Changes to a minibinder against a SPASM domain-containing protein

The target was a SPASM domain-containing protein from Pseudomonadota.

Target sequence: MLPLVGSELSKPGHPMSIVTDWSVDPDDWGTFLAAVFEEWVNNDLGRVLVNLFETAVAQTMGYPSQLCVTAEFCGKALAIEHDGSVFSCDHFVYPEYRLGDIKQRPLSHMAFSTRQEAFGMSKRDSLPEYCRQCPYLTLCWGECPKNRLIRAPDGELGLNYLCPGIKHFFDYAAPILAGIAQVLTTQQQGR

Starting binder sequence: MDDPRVRIFEDEDGDGYDRVVVEFPDEYDPDDEDRIYVDVLELGDDELRVTITTPDYSRTFIIR

Predicted starting complex, target first:
Amino acid sequence: MLPLVGSELSKPGHPMSIVTDWSVDPDDWGTFLAAVFEEWVNNDLGRVLVNLFETAVAQTMGYPSQLCVTAEFCGKALAIEHDGSVFSCDHFVYPEYRLGDIKQRPLSHMAFSTRQEAFGMSKRDSLPEYCRQCPYLTLCWGECPKNRLIRAPDGELGLNYLCPGIKHFFDYAAPILAGIAQVLTTQQQGR
Amino acid sequence: MDDPRVRIFEDEDGDGYDRVVVEFPDEYDPDDEDRIYVDVLELGDDELRVTITTPDYSRTFIIR
């Protein structure tokens, strides 16, 4: 499977022009995440559960992500449409991602089919080298392939267009996440 | 979590849904048909009634 990414999507009549008009600005996204994270750390830690940040703490401690967006692999969340068609993911409801008909095949068999396994593994396997060398790789995994619309700085296709914001967020958050993780590890080991 | 989870995407103002998403845990046994049952009825006009049943969960959705 090859995601639709890169400069071909920015040509006239492609989704990139529409995405630019209606998409989140990467820098605004990073600023937003940092602001919410700072509030959570300073005022809400231990009182309010924020799945994204708690998952990031767990990933910092070496556990796999419980969220598909930040997980190494995806593909275990199938979408059922009104005509009974089942798709690989609610973000990939296109003919080439149709797995079958819910009226004719068990949902679990579609979810664990060879085709669906390949879809899920492609999340990691299609990462550009820029991501593979990123210090935040194990916290990010490039996020959802639906957003891998631009070229990495070395020209390789498949970088998440939000990457500049995500990276700025982790520049701020990763040292703090490490501190939280160390405290929790000490508590798990006792005194 | 050992059992599949259901997430729903409701339509704007109706009691129907645009789509239903079922998420399986990584270590789910796909041949264990007792842990999820999906019953489907076509209602016409591009509507689908879906009942999803797990040991601790059962819910019916109208997808349109």
């Amino acid at each position: 499977m090859l995601p639709l990414v890169g400069s071909e999507l920015s040509k006239p009549g492609h989704p990139m022009s529409i995405v630019t008009d209606w998409s989140v600005d990467p820098d605004d996204w990073g600023t937003f995440l940092a602001a919410v994270f700072e509030e959570w750390v300073n005022n809400d830690l231990g009182r309010v559960l924020v799945n994204l940040f708690e998952t990031a703490v767990a990933q910092t401690m070496g556990y796999p992500s419980q969220l598909c967006v930040t997980a190494e692999f995806c593909g275990k969340a199938l979408a059922i449409e009104h005509d009974g068609s089942v798709f690989s993911c609610d973000h990939f409801v296109y003919p080439e991602y149709r797995l079958g008909d819910i009226k004719q095949r068990p949902l679990s068999h579609m979810a664990f089919s060879t085709r669906q396994e390949a879809f899920g593994m492609s999340k990691r396997d299609s990462l550009p080298e820029y991501c593979r060398q990123c210090p935040y790789l194990t916290l990010c995994w490039g996020e959802c392939p639906k957003n891998r619309l631009i070229r990495a700085p070395d020209g390789e296709l498949g970088l998440n267009y939000l990457c500049p914001g995500i990276k700025h967020f982790f520049d701020y958050a990763a040292p703090i996440l490490a501190g939280i993780a160390q405290v929790l590890t000490t508590q798990q080991q006792g005194r | 979590m050992d059992d599949p989870r259901v997430r729903i995407f409701e339509d704007e103002d109706g009691d129907g849904y645009d789509r239903v998403v079922v998420e399986f845990p990584d270590e789910y046994d796909p041949d264990d048909e007792d842990r999820i049952y999906v019953d489907v009825l076509e209602l016409g006009d591009d509507e689908l009634r879906v009942t999803i049943t797990t040991p601790d969960y059962s819910r019916t959705f109208i997808i349109r």

All structures and effects on binding described here came from computer prediction, and none was measured.

Mutant 1. With R7K, the predicted result was essentially no change in binding. In the binder's first strand, R7 had only grazed target A77, and lysine made no lasting contact. The change kept the positive charge and gave up little, and the starting design remained the incumbent.

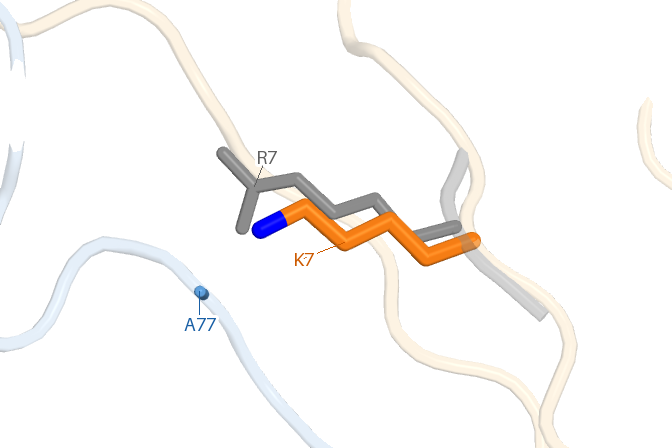
R7K near target A77, with the old side chain in gray, the new one in orange and target residues in blue. The close-ups each come from a single predicted structure, whose polar contacts are dashed; some don't hold up in repeat predictions, and the text doesn't count them.

Mutant 2. Carrying V20Y, the binder was predicted to be severely impaired relative to the incumbent. V20, in the second strand, had made a backbone hydrogen bond with target I80, but the mutant could not be placed on the target with confidence. Tyrosine may have been too bulky for a spot where the two backbones met. The change was dropped.

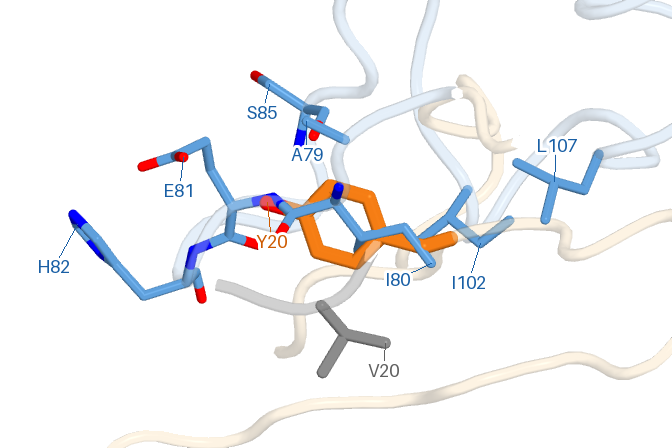
V20Y, overlaid on the earlier pose, with target I80, H82, I102 and L107.

Mutant 3. I63D left predicted affinity about where it was. In the fifth strand, I63 had rested against target I80, E81 and H82, whereas aspartate only brushed H82. Binder E42 lost its salt bridge to target K103, and binder D31 gained a hydrogen bond to target H109. The isoleucine's contacts were apparently dispensable or offset, and the incumbent stayed.

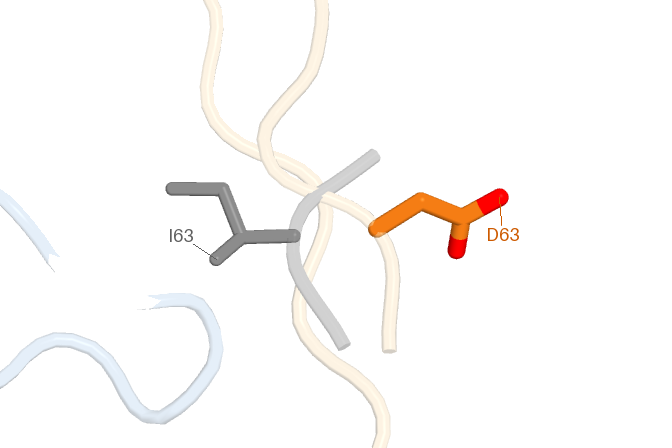
I63D, with the old binder overlaid on the new pose.

Mutant 4. Relative to the incumbent, D18I weakened the modelled association. D18, in the second strand, had lightly touched target E81. Isoleucine found no steady partner, although binder R19 gained contact with target A79. These small differences did not explain the loss, and the change was discarded.

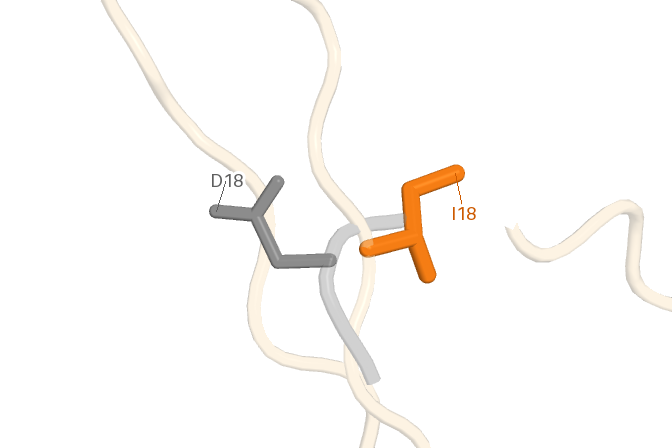
D18I, with no target residue close enough to be drawn.

Mutant 5. The binder with E23D and E42K was predicted to fall far short of the incumbent, and it had no reliable pose. Binder E23 had lain against target A77, while E42, in the third strand, had formed a salt bridge with target K103. Setting lysine opposite lysine could have caused repulsion, but the shorter side chain at 23 might also have mattered. Neither change was kept.

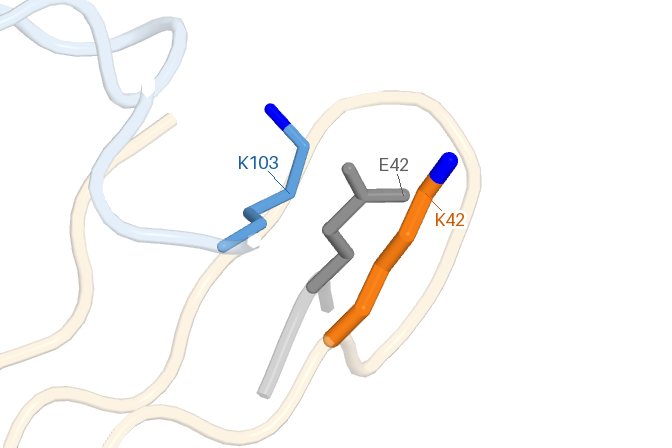
E42K beside target K103.

Mutant 6. After R19M, the modelled interface was plausibly more stable. R19, in the second strand, had formed a salt bridge with target E81 and a hydrogen bond to the backbone of target D90. Methionine gave these up and settled against A79 and D90, while binder R7 gained a salt bridge to D90. A flexible nonpolar side chain probably suited the small A79, and may have left D90 more available to R7. This mutant became the incumbent.

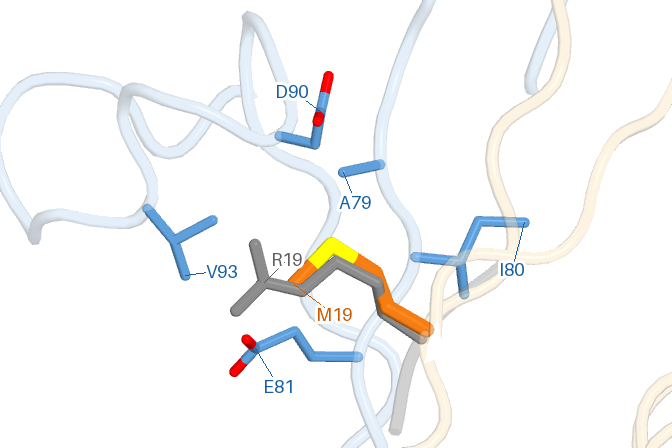
R19M among target A79, E81, D90 and V93.

Mutant 7. With R7I, D46G and I63V, the predicted result was a large loss of binding. Isoleucine at 7 could not keep the salt bridge to target D90, and glycine at loop position 46 lost contact with target H82. V63 still reached H82 but no longer I80 or E81, and binder E42 came away from target K103. Since position 63 had tolerated aspartate, the other changes were likelier causes, though neither was tested alone. The incumbent was retained.

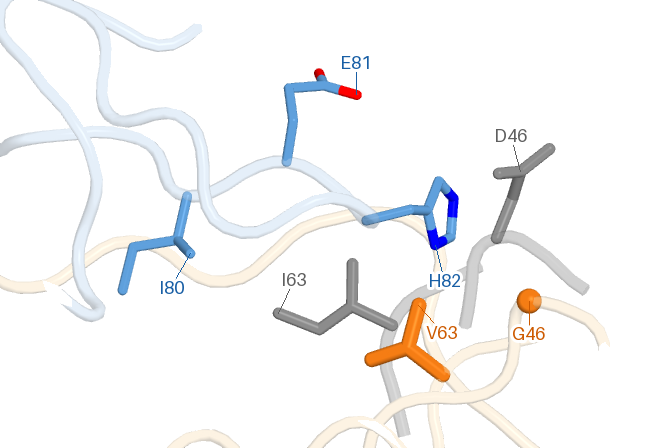
I63V and D46G near target I80, E81 and H82.

Mutant 8. Carrying Y28I, the binder was expected to bind less well than the incumbent. Both residues at this loop position leaned on target F112, so no partner was lost. A broad aromatic ring may have covered the phenylalanine better than a short, branched side chain could. Y28 stayed.

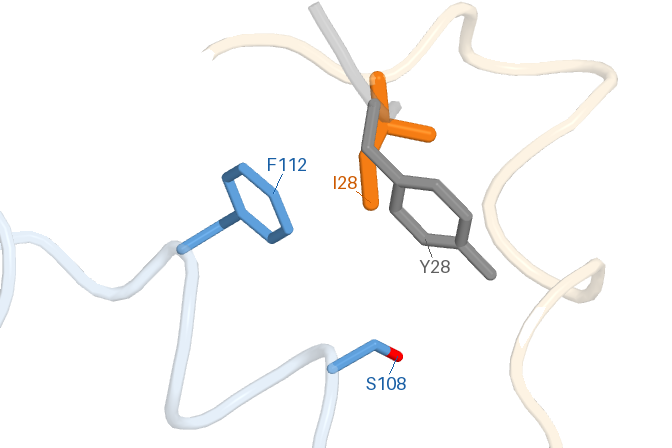
Y28I beside target S108 and F112.

Mutant 9. Together, M19R and D34L sharply weakened predicted affinity. R19 regained its bonds to target E81 and D90 and also reached V93, but the salt bridge from binder R7 to D90 disappeared. Leucine at loop position 34 could not replace the aspartate's hydrogen bond to target S108. New contacts from binder Y17 to target H82 and binder E33 to target H109 evidently did not compensate. The result fitted the earlier preference for methionine, though D34L may have contributed, and both changes were dropped.

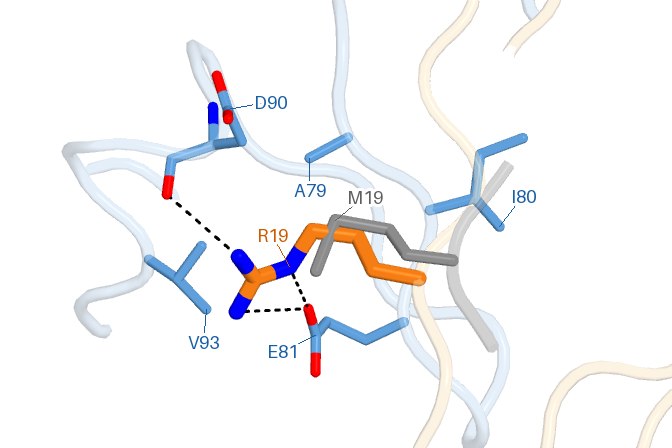
M19R among target A79, E81, D90 and V93.

Mutant 10. Relative to the incumbent, I8A, D18S and V20I strengthened the modelled association. Position 8, in the first strand, had no steady target contact before or after. S18 lightly touched target I80 and E81, and I20 preserved the backbone hydrogen bond with I80. Serine removed a negative charge near E81, but so had the unfavorable D18I, so its small size or polarity may have mattered more. Isoleucine at 20 kept the branched shape that suits strands while adding far less bulk than tyrosine. No single change could be credited, and all three entered the new incumbent.

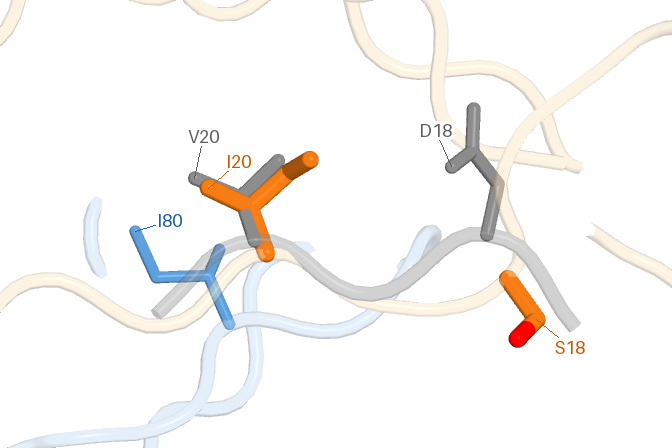
V20I and D18S with target I80.

Mutant 11. The binder with V50F and I63M was predicted to outbind the incumbent. V50, in the fourth strand, had made no steady target contact, whereas phenylalanine reached target I80 and I102. M63 kept only H82 of the isoleucine's partners. Binder S18 gained a backbone hydrogen bond with target H82, binder M19 reached target E81, and binder D34 hydrogen-bonded to target S108, while binder F9 and L48 left target D90 and H82, respectively. Covering the nonpolar isoleucines with a ring was a plausible source of the gain, though untested alone. Both changes were carried forward.

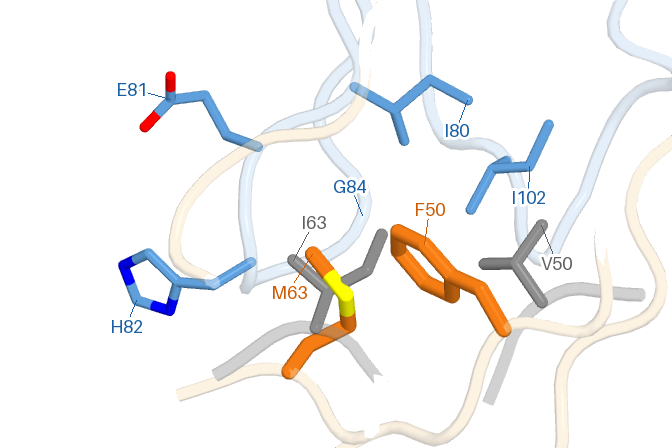
I63M and V50F with target I80, E81, H82 and I102.

Mutant 12. After F24Y, Y28R and D34R, the interface was plausibly far less stable, and no trustworthy pose was predicted. In the binder's loops, F24 had nestled against target L107, S108, A111 and F112, Y28 had contacted F112, and D34 had hydrogen-bonded to S108. Adding a hydroxyl and positive charges at this largely nonpolar helical patch probably suited it poorly, but the effects could not be separated. None was kept.

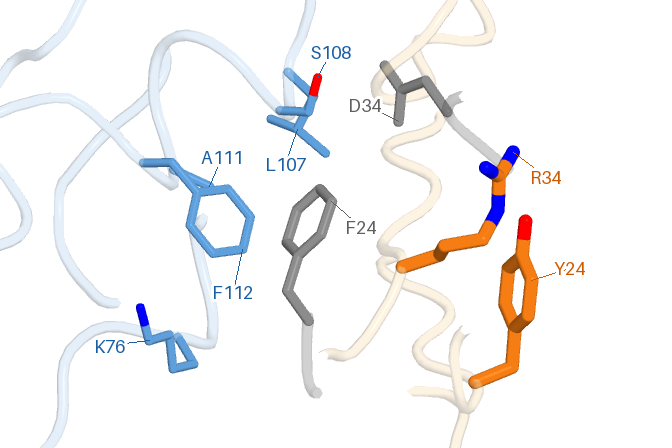
F24Y and D34R, overlaid on the earlier pose, with target L107, S108, A111 and F112.

Mutant 13. With M19R and F50Y, the predicted result was a steep loss of binding. The binder shifted, leaving R19 without a steady partner. Y50 left target I80 and I102 to lie against target I150 and hydrogen-bond to the backbone of R151. Binder D34 and V40 also lost target S108 and K103, respectively. Burying a hydroxyl against isoleucines may have been costly, although arginine at 19 was already suspect. The incumbent stayed.

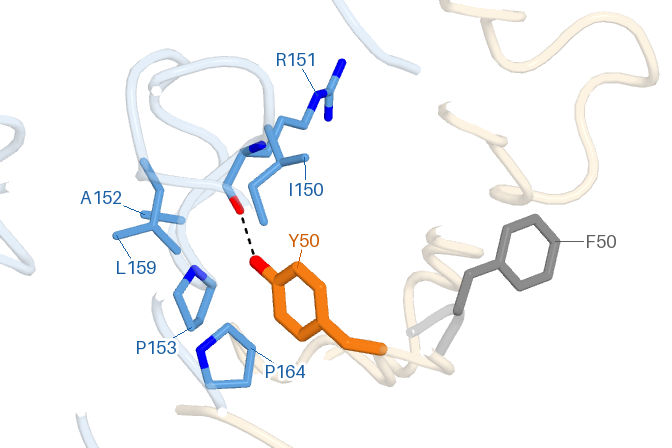
F50Y near target I150 and R151, with the old binder overlaid on the new pose.

Mutant 14. Carrying M19Q and E42D, the binder was impaired in computed binding relative to the incumbent. Q19 kept contact with target A79 and hydrogen-bonded to E81 but left D90, and the shorter D42 no longer reached target K103. Binder R7 and D34 also lost their bonds to target D90 and S108. Either the polarity at 19 or the reduced reach at 42 could have been responsible, and both changes were discarded.

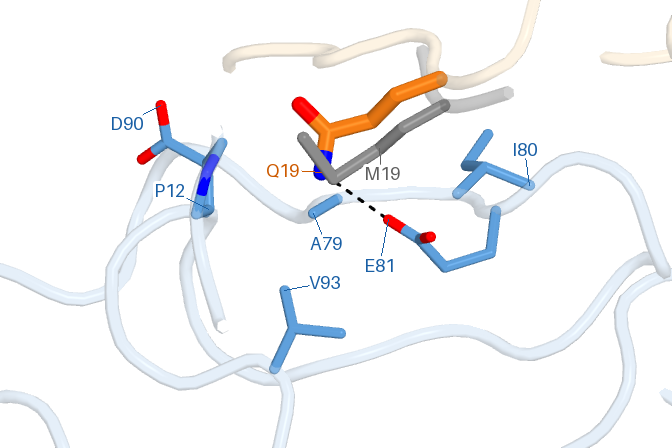
M19Q among target A79, E81 and D90.

Mutant 15. M63Y with R64N greatly weakened predicted affinity. Y63 contacted target E81 and H82 and hydrogen-bonded to the backbone of I80, while position 64, at the binder's end, lost its faint touch on H82. Elsewhere, binder R7, S18 and M19 lost their links to target D90, H82 and E81, respectively. The large ring may have made its own contacts at the expense of these, though R64N also removed a positive charge. Neither change was adopted.

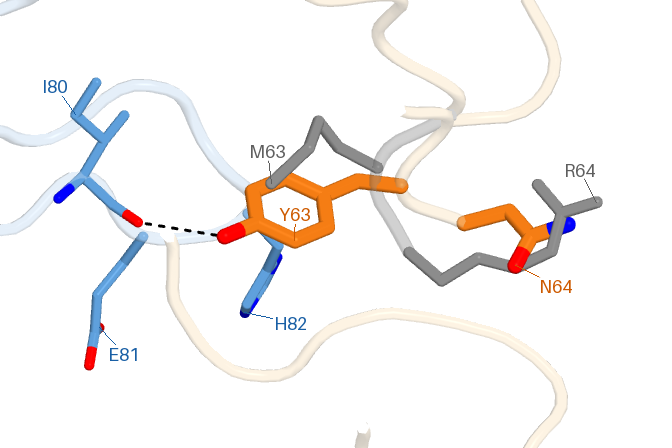
M63Y and R64N near target I80, E81 and H82.

Mutant 16. Relative to the incumbent, S18N, M19R and P30E drastically weakened the modelled association, leaving no dependable pose. The changes affected the backbone partner of target H82, the methionine lying on target A79, E81 and D90, and a loop proline resting on target F112. Glutamate would be an unlikely match for that aromatic ring, and arginine at 19 again accompanied a loss, but the cause was not isolated. The incumbent stood.

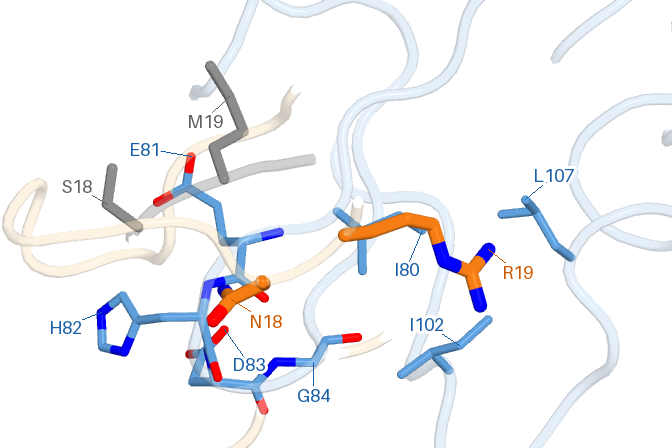
M19R and S18N, overlaid on the earlier pose, with target I80, E81 and H82.

Mutant 17. The binder with L48I was predicted to underperform the incumbent. L48, in the fourth strand, had lain against target D83 and K103, whereas isoleucine only skimmed H82. Binder M19 also lost contact with target E81. Since the two residues are isomers, shape probably mattered more than hydrophobicity, with branching nearer the backbone spoiling the fit. L48 was kept.

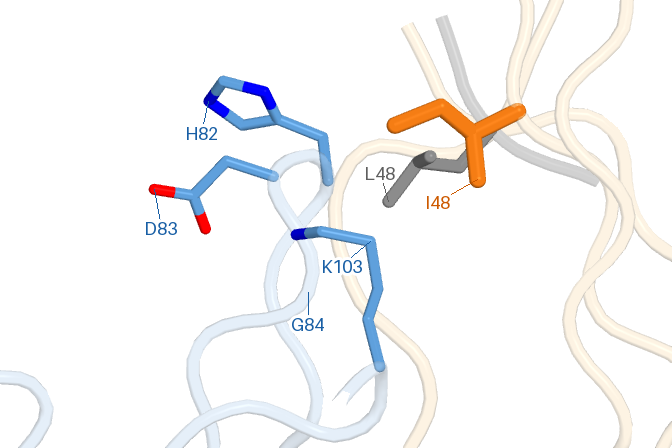
L48I near target H82, D83 and K103.

Mutant 18. After V22Y, E23I and L48H, the interface was plausibly much less stable, with the predicted placement left uncertain. Binder V22 had paired with the backbone of target L78 and touched L107, binder E23 had contacted target A77, and binder L48 had met target D83 and K103. Tyrosine may have crowded the strand pairing, as suspected at 20, but the other changes could have shared the blame. All three were dropped.

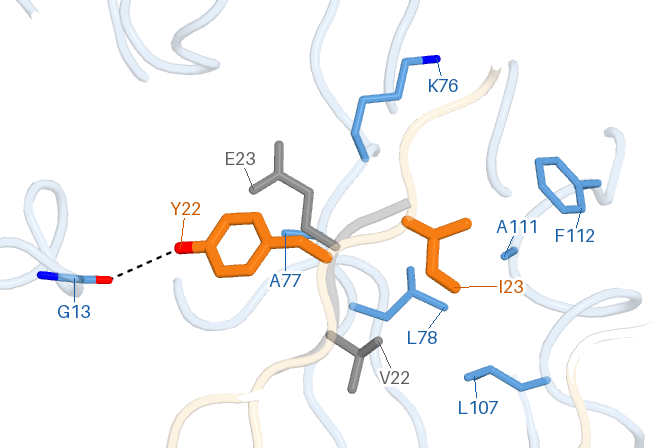
E23I and V22Y with target K76, A77, L78 and L107.

The best design overall was mutant 11, which carried I8A, D18S, R19M, V20I, V50F and I63M. It was predicted to bind far better than the starting design, and its interface was modelled with confidence.

Final binder sequence: MDDPRVRAFEDEDGDGYSMIVVEFPDEYDPDDEDRIYVDVLELGDDELRFTITTPDYSRTFIMR

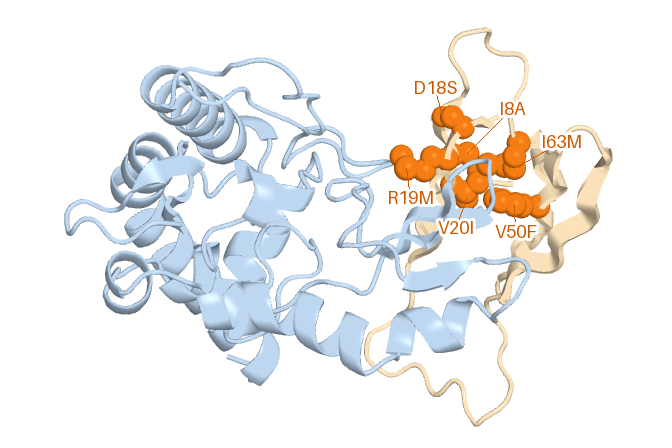
The whole final complex, with the target in pale blue, the binder in pale orange and the side chains that differ from the start as orange spheres.

For this target, the predictions favored a binder strand running along the target's own, with backbone hydrogen bonds from binder positions 18, 20, 22 and 24 to target H82, I80, L78 and K76. The best design had a small polar serine at 18 and compact, branched side chains at 20 and 22. Methionine at 19 lay against target A79, in company with a salt bridge from binder R7 to target D90.

The favored nonpolar contacts placed binder F50 on target I80 and I102, binder V38 and V40 on target I102, and binder F24, Y28 and P30 around target F112. At the edges, binder D34 hydrogen-bonded to target S108, and the reach of binder E42 and the shape of L48 appeared to suit target K103. Position 63 seemed more forgiving.

The predictions argued against tyrosine at 20, arginine at 19 and isoleucine at 18, 28 or 48. Less certainly, because they appeared only in combinations, they also disfavored tyrosine at 22, 24, 50 or 63, new charges facing target F112, and lysine opposite target K103. Extra polar bonds did not by themselves improve predicted binding, and close nonpolar fit around an undisturbed strand pairing appeared to count for more.